Researcher: The target is a YdhG-like domain-containing protein from Bacteroidota.

Target sequence: MSEAAVTAYFAQLDHPLKDAAEQLRDFILSANPLISEQIKWNSPAFYFTGEVKNADPKAYKGDLVVFHLRRKDEVLLIFPNGAQINDPTGLLGGKFTDTRKSISFTSLEQVIANEEALSTVMNLLVEWVEADN

Starting minibinder: MSREERLALAREMLRELDRMWAELDRRGLDSPEDVVRLYERIERTWGRYEDVVGDDDELYFESQR

Modelled complex:
């Protein structure tokens, strides 16, 4: 169980958009009961809690979304397999050459405005992981 | 240091960081001396990672694959 580590991470986080990042944490966890949290790549990361079978470890199939807080002007979400779903919301973007997609949030207001769209993306990713088992 | 060497080192440091966060989770937040020392190791290792990656956004994102 990684809840202690993620809580500790946020307690010490010094970032102008900490409130937005905390809201994103809550929205992602609330989107589906099969989503949980950990620290991976020294960052808040959210993963599928069910069984992932016969996966290439480098595909990161169970890794649903990772926070990137490197820049002070954004909370960047990276979705390791974002390209694998048909996203009806239009939120997923980025210029990666692999399966990664991203969403950049620059304010708490933007996060709140996109709760439903983010939930849709998270549920499609869970469905994708489940179907590819 | 070559790009390939920087990438390998960055990836190893991220794996080390992940193990330290997993250790913190195992110990909980009520072991203050051990937790402080673990936080200090996390900060030092992250600093080394940042030195290896520098301002190279491509290396930063590639180290997580």

Modeller: All structures and binding effects here are predicted, not measured, and could be mistaken.

Researcher: Suppose someone swapped in Y60L/R65S on the binder. Would that be an upgrade for binding?

Modeller: No, a predicted downgrade, so the start remains the running best. In the binder's third helix, Y60 hydrogen-bonds to target H68 and lies against target H68 and R70; leucine keeps only the R70 contact. At the binder's tail, serine gives up R65's salt bridge to target D98, and binder D57 also loses its bridge to target R70. Either swap could be responsible.

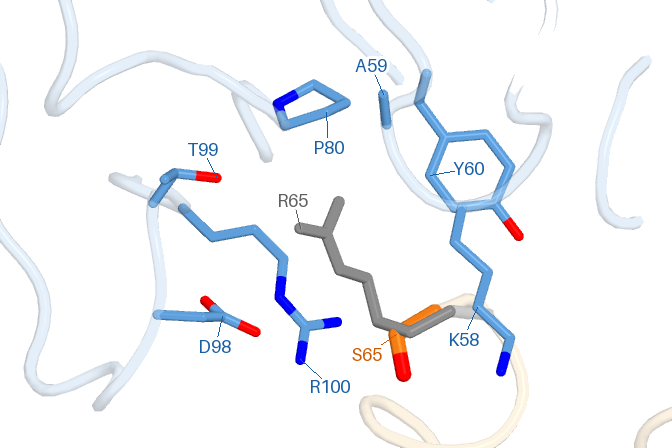
R65S near target D98 and R100, with the old side chain gray, the new one orange and target residues blue. Dashes in these pictures mark polar contacts in a single prediction; the discussion ignores those that don't recur across predictions.

Researcher: Is binding impaired by Q64L/R65W?

Modeller: Yes, it's predicted to be impaired, and neither swap stays. Binder Q64, in the third helix, rests on target W41 and hydrogen-bonds to target H68. Leucine touches both, trading that bond for one from its backbone to W41. Tryptophan spreads over target W41, Y60, I78, P80 and R100, but the D98 salt bridge goes, and binder F61 slips off target H68. The added bulk apparently doesn't repay those losses.

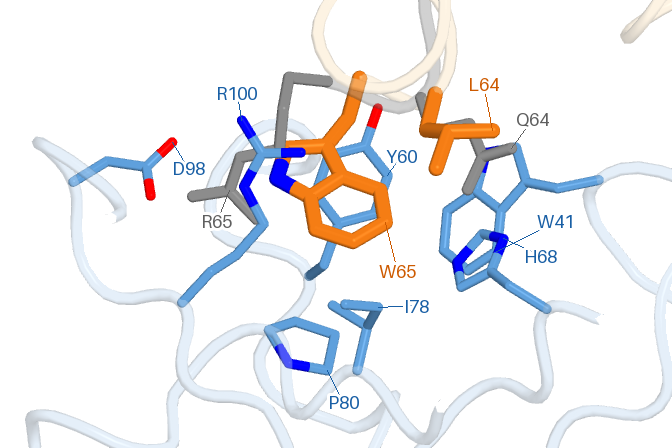
Q64L/R65W with target W41, H68, I78, P80 and R100.

Researcher: I'm worried L14I/D18S might wreck binding. Should I be?

Modeller: Yes, binding is predicted to worsen sharply, so the pair is dropped. Both sit in the binder's first helix. Isoleucine still meets target W41, as leucine did. But binder D18 lies against target K40 and hydrogen-bonds to the backbone of target W41 and N42, while serine only grazes W41. Binder Q64 also loses its bond to target H68. I suspect the lost aspartate, since a carboxylate suits a loop's backbone amides, though the swaps aren't separated.

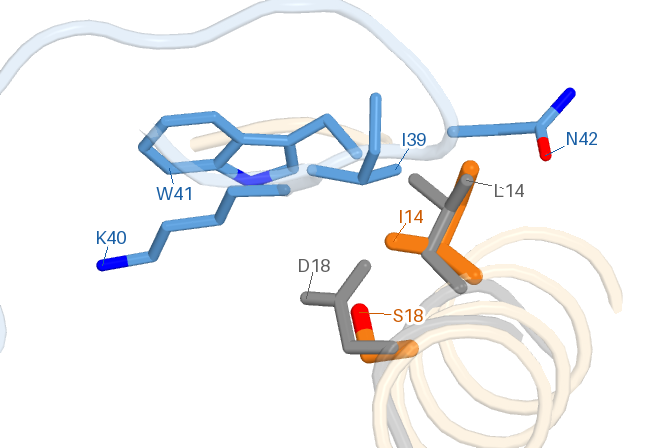
L14I/D18S beside target K40, W41 and N42.

Researcher: How is the thermodynamic favourability of binding affected by V53M/Y60N?

Modeller: It goes down steeply in the prediction, and the start stands. Binder V53, in the second helix, only brushes target R70, while binder Y60 contacts target H68 and R70. The variant has no reliable bound arrangement, so there are no new contacts to explain the drop.

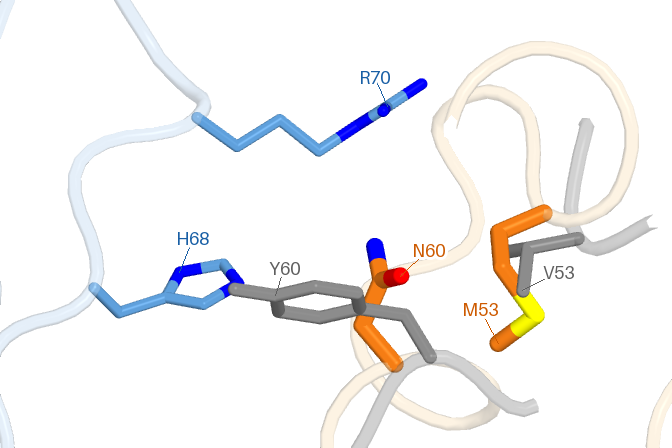
V53M/Y60N with target H68 and R70.

Researcher: Would F61Y alone be an upgrade?

Modeller: No, it's a computed downgrade, and phenylalanine stays. Binder F61, in the third helix, nestles among target H68, L76, I78 and F96, with its backbone hydrogen-bonded to target R100. Tyrosine keeps that bond and the H68 and L76 contacts, but loses I78 and F96. This largely oily patch probably accommodates a hydroxyl poorly.

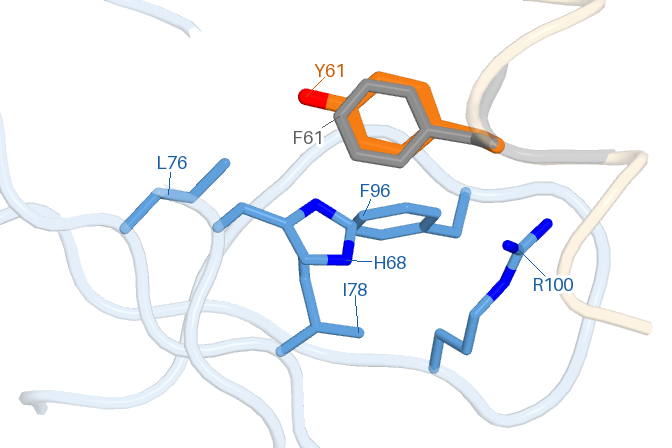
F61Y among target H68, L76, I78, F96 and R100.

Researcher: Is binding impaired by Q64F/R65I?

Modeller: Yes, the model has it impaired, so both are discarded. Phenylalanine lies on target W41 and H68 and bonds to W41 through its backbone, but lacks glutamine's hydrogen bond to H68. Isoleucine touches target W41, Y60, P80 and R100 and cannot bridge to D98. Meanwhile binder F61 loses target I78 and F96, so the new hydrophobic groups may gain contact at their neighbour's expense.

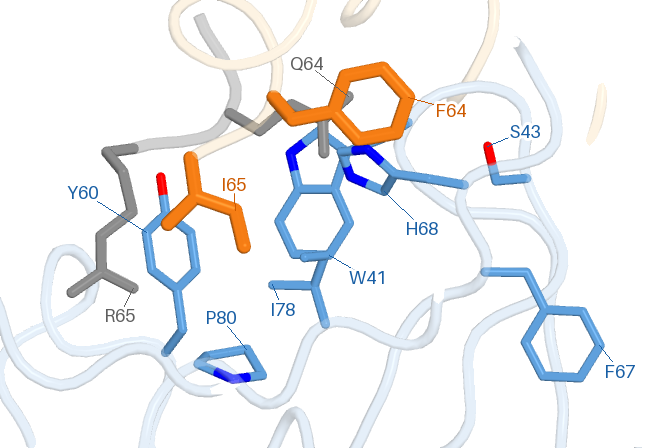
Q64F/R65I near target W41, Y60, H68 and P80.

Researcher: I'm worried L14H might wreck binding. Should I be?

Modeller: Yes, binding is expected to worsen, so leucine stays. Histidine still touches target W41, but binder D18, a turn along the helix, loses its hydrogen bond to the backbone of target N42. A flat, polar ring may sit differently on the tryptophan and disturb that neighbouring bond.

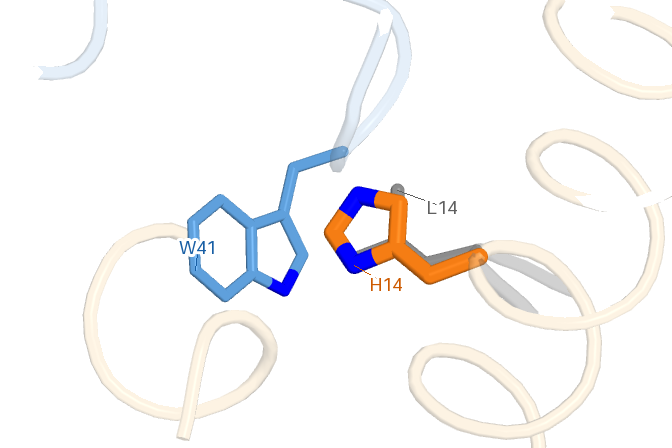
L14H beside target W41.

Researcher: How does D25E/F61W affect the favourability of binding?

Modeller: It's essentially unaffected in the prediction, and the pair isn't adopted. Binder D25, in the first helix, hydrogen-bonds to the backbone of target S2, A4 and A5. Glutamate keeps the latter two bonds and reaches target M1. Tryptophan retains all of F61's contacts, suggesting that the patch accepts a larger, mostly nonpolar ring. Binder Q64 trades its hydrogen bond to target H68 for packing there and a backbone bond to target W41.

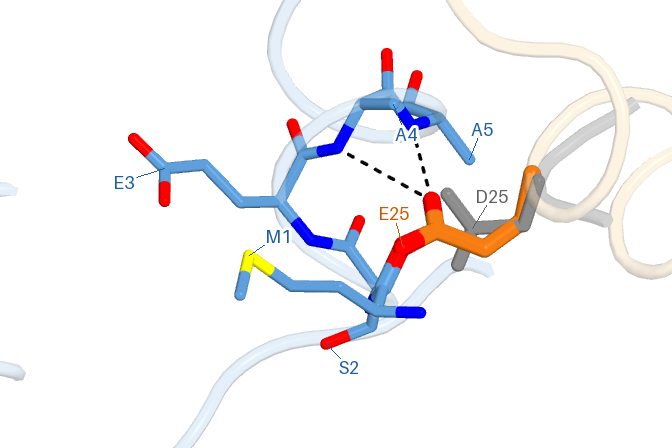
D25E beside target M1, S2, A4 and A5.

Researcher: Suppose someone swapped in Y60H/F61H. Would that be an upgrade?

Modeller: No, a large predicted downgrade, and we still have the starting design. Histidine at binder position 60 reproduces tyrosine's contacts with target H68 and R70, including the hydrogen bond. At 61 it keeps target H68 and the backbone bond to R100, but loses L76, I78 and F96. Leaving that hydrophobic patch uncovered is the likelier cause, in line with F61Y.

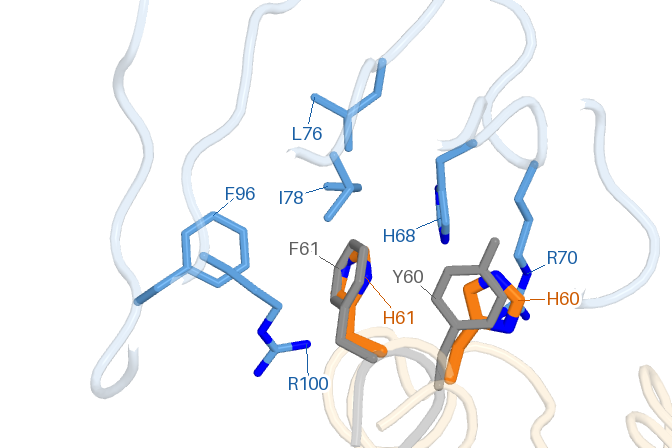
Y60H/F61H with target H68, R70, L76, I78 and F96.

Researcher: Is binding impaired by L14Q/D25Y?

Modeller: Yes, severely in the model, so neither is kept. Glutamine remains against target W41. Tyrosine abandons aspartate's backbone bonds at the target's N-terminus, instead touching target S2 and Q38 and bonding to the backbone of I39. Along the same helix, binder L17 loses its contact with target N42, D18 its bond to N42, and W21 its contact with target Y9. The helix seems to be displaced, whether by the bulky tyrosine, the polar glutamine or both.

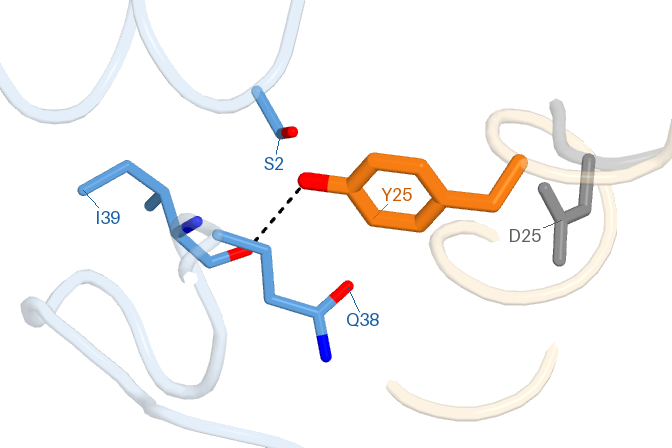
D25Y near target S2, Q38 and I39, with the old binder laid onto the new pose.

Researcher: I'm worried about D18M/W21F. Should I be?

Modeller: Yes, binding is predicted to worsen greatly, and both are rejected. Binder W21, in the first helix, lies against target A5, Y9 and I39 and hydrogen-bonds to target N42, while binder D18 holds the backbone of target W41 and N42. Neither new side chain can replicate those bonds. That could explain the result, but the model finds no trustworthy placement for this variant.

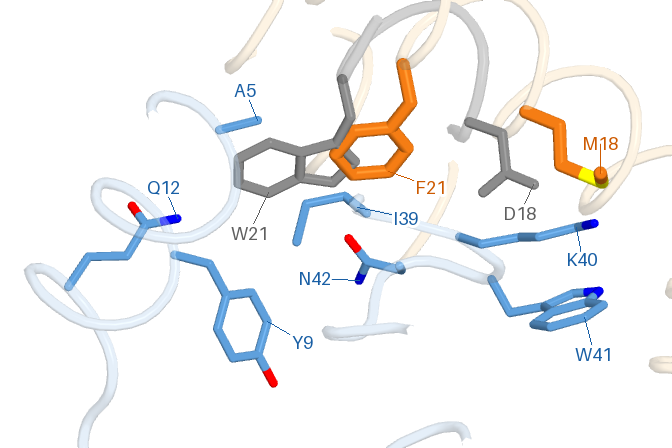
D18M/W21F with target A5, Y9, I39, W41 and N42.

Researcher: How is the thermodynamic favourability of binding affected by Q64M?

Modeller: It goes up in the prediction, making this the running best. Glutamine touched target W41 and hydrogen-bonded to target H68; methionine packs against both. A flexible, nonpolar chain plausibly fits between those rings well enough to outweigh the lost bond, and binder F61 keeps its contacts.

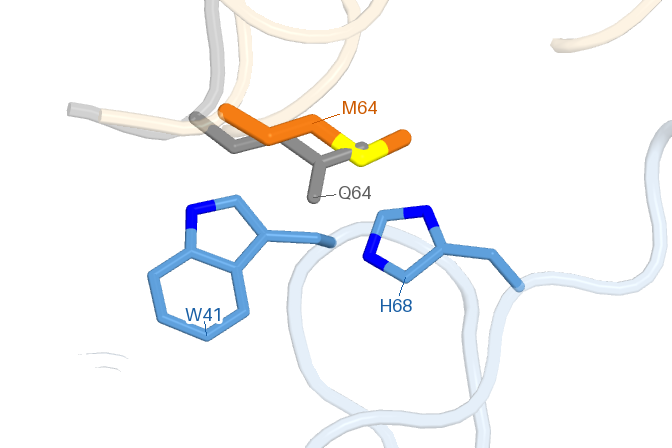
Q64M with target W41 and H68.

Researcher: With M64 in place, would T45A/W46L be an upgrade?

Modeller: No, a predicted downgrade, so only Q64M carries on. Both are in the binder's second helix. Position 45 has no lasting target contact either way, but W46 rests on target N42, which leucine scarcely reaches. Elsewhere, target R70 switches its salt bridge from binder D57 to E50, binder Y60 loses its bond to target H68, and binder Y39 leaves target A8. New contacts from binder M64 to target I78 and binder R65 to target Y60 apparently don't compensate.

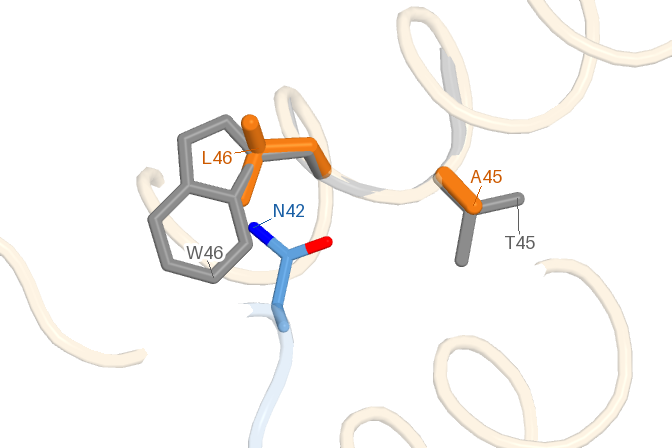
T45A/W46L with target N42.

Researcher: Is binding impaired by M64L?

Modeller: Yes, it's modelled as impaired, so methionine stays. Leucine touches the same target residues, W41 and H68, and adds a backbone hydrogen bond to W41. Yet binder F61 loses target H68, just as it did with Q64L/R65W. Shape seems to matter here, with branched leucine perhaps crowding a space that methionine threads through.

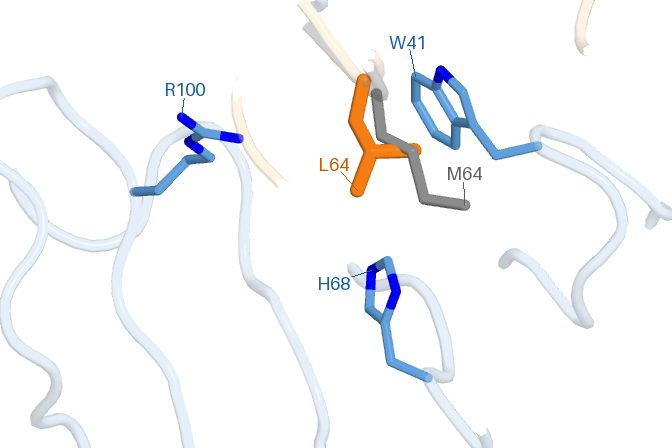
M64L near target W41, H68 and R100.

Researcher: I'm worried W46M might wreck binding. Should I be?

Modeller: Yes, binding is predicted to worsen, and tryptophan is retained. Methionine still contacts target N42, and binder E50 even gains a salt bridge to target R70, so the contacts don't explain the decline. Taken with the leucine variant, it suggests that the broad ring offers a surface or support that smaller chains lack.

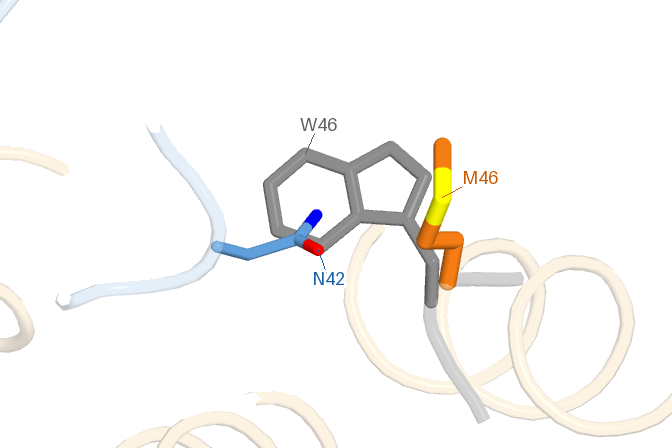
W46M beside target N42.

Researcher: What does D56T do to the favourability of binding?

Modeller: It's about unchanged by the model's estimate, so the swap isn't kept. In the loop before the binder's third helix, D56 only skims target R70, whereas threonine bonds to it through the backbone. Binder E50 gains a bridge to R70 too. Target H68 exchanges its hydrogen bond with binder Y60 for one with binder D57, and binder F61 loses target L76. The gains and losses seem to cancel.

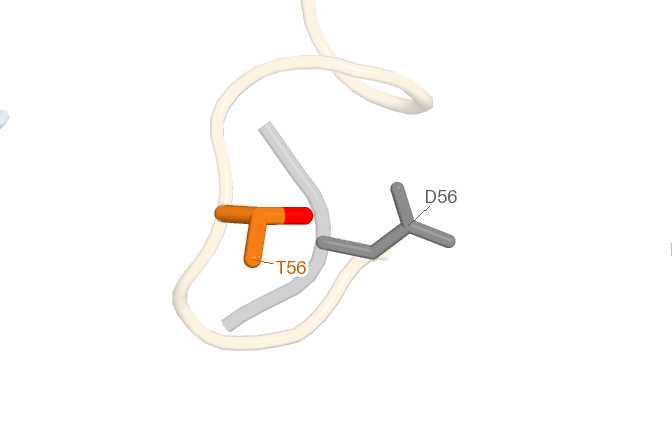
D56T in the binder, with no target residue close enough to be drawn.

Researcher: Suppose someone swapped in D25A/Y39L. Would that be an upgrade?

Modeller: Yes, a predicted upgrade, and both join M64 in the running best. Alanine surrenders aspartate's hydrogen bonds to target S2 and A5 and hardly touches that end of the target. In the binder's second helix, Y39 lay against target A8, while leucine has no persistent target contact. The one gain is binder W21 packing against target N42, so contacts explain little. Alanine may favour the helix or let it settle closer, but neither swap can be credited alone.

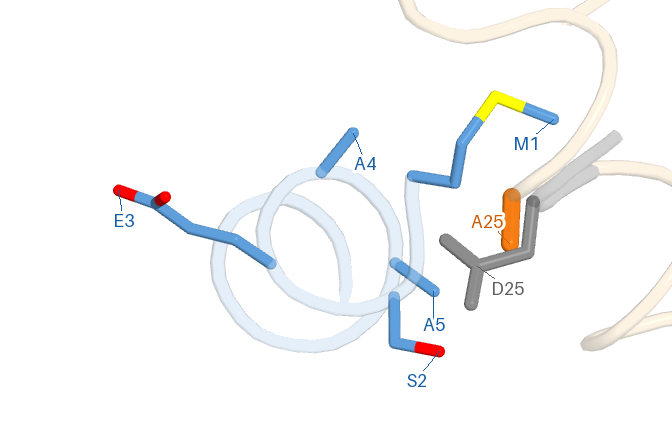
D25A near target M1, S2 and A5.

Researcher: Is binding impaired by L24I/Y60V?

Modeller: Not at all; it's predicted to be enhanced, and both are carried forward. In the first helix, isoleucine keeps leucine's contact with target A5. Valine gives up tyrosine's packing and hydrogen bond with target H68 but stays against target R70. Binder W46 now reaches R70, and binder R65 meets target Y60, although binder D57 loses its bridge to R70. Valine may allow useful repacking. Size alone can't be the reason, since leucine and asparagine here appeared in poorer designs, each with a different companion swap.

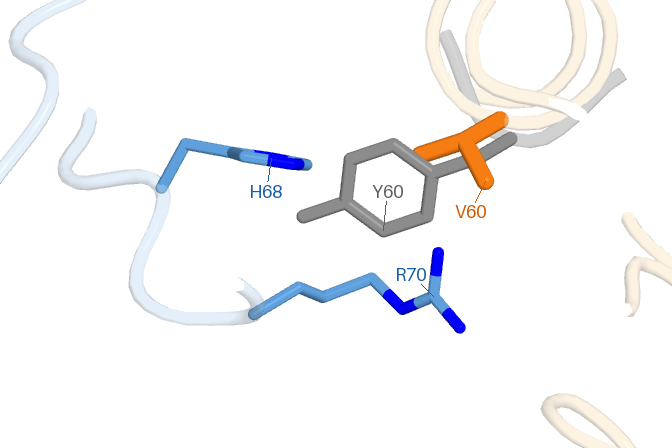
Y60V with target H68 and R70.

Researcher: Which design is best overall?

Modeller: The one carrying L24I/D25A/Y39L/Y60V/Q64M, which is predicted to bind far better than the start and has a confidently modelled interface.

Its sequence is: MSREERLALAREMLRELDRMWAEIARRGLDSPEDVVRLLERIERTWGRYEDVVGDDDELVFESMR

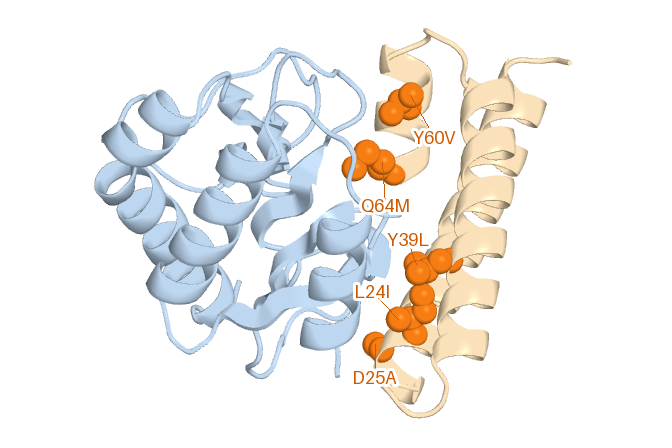
The whole final complex, with the target pale blue, the binder pale orange and side chains that differ from the start as orange spheres.

Researcher: What does this target want from a binder?

Modeller: The predictions favour a firm hold on the target's W41 and N42 loop. That means leucine at binder position 14 against W41, aspartate at 18 bonding to the loop's backbone, and tryptophans at 21 and 46 meeting N42, with W21 also covering target A5, Y9 and I39. The evidence for 18 and 21 comes only from paired swaps.

They also favour a hydrophobic ring at binder position 61 over target H68, L76, I78 and F96, preferably phenylalanine, though tryptophan appears tolerated. Beside it, flexible methionine suits 64, ending up against target W41 and I78. Target R70 is met by binder W46, V60, the G54 backbone and an E50 salt bridge. Arginine is the safer choice at 65, although it is only replaced in pairs and ends up without its bridge to target D98.

The predictions argue against polar residues at binder position 14, tyrosine or histidine at 61, leucine at 64 and smaller side chains at 46. Side-chain hydrogen bonds from 25, 60 and 64 appear dispensable, and extra contacts are no assurance of better predicted binding, especially when they dislodge F61.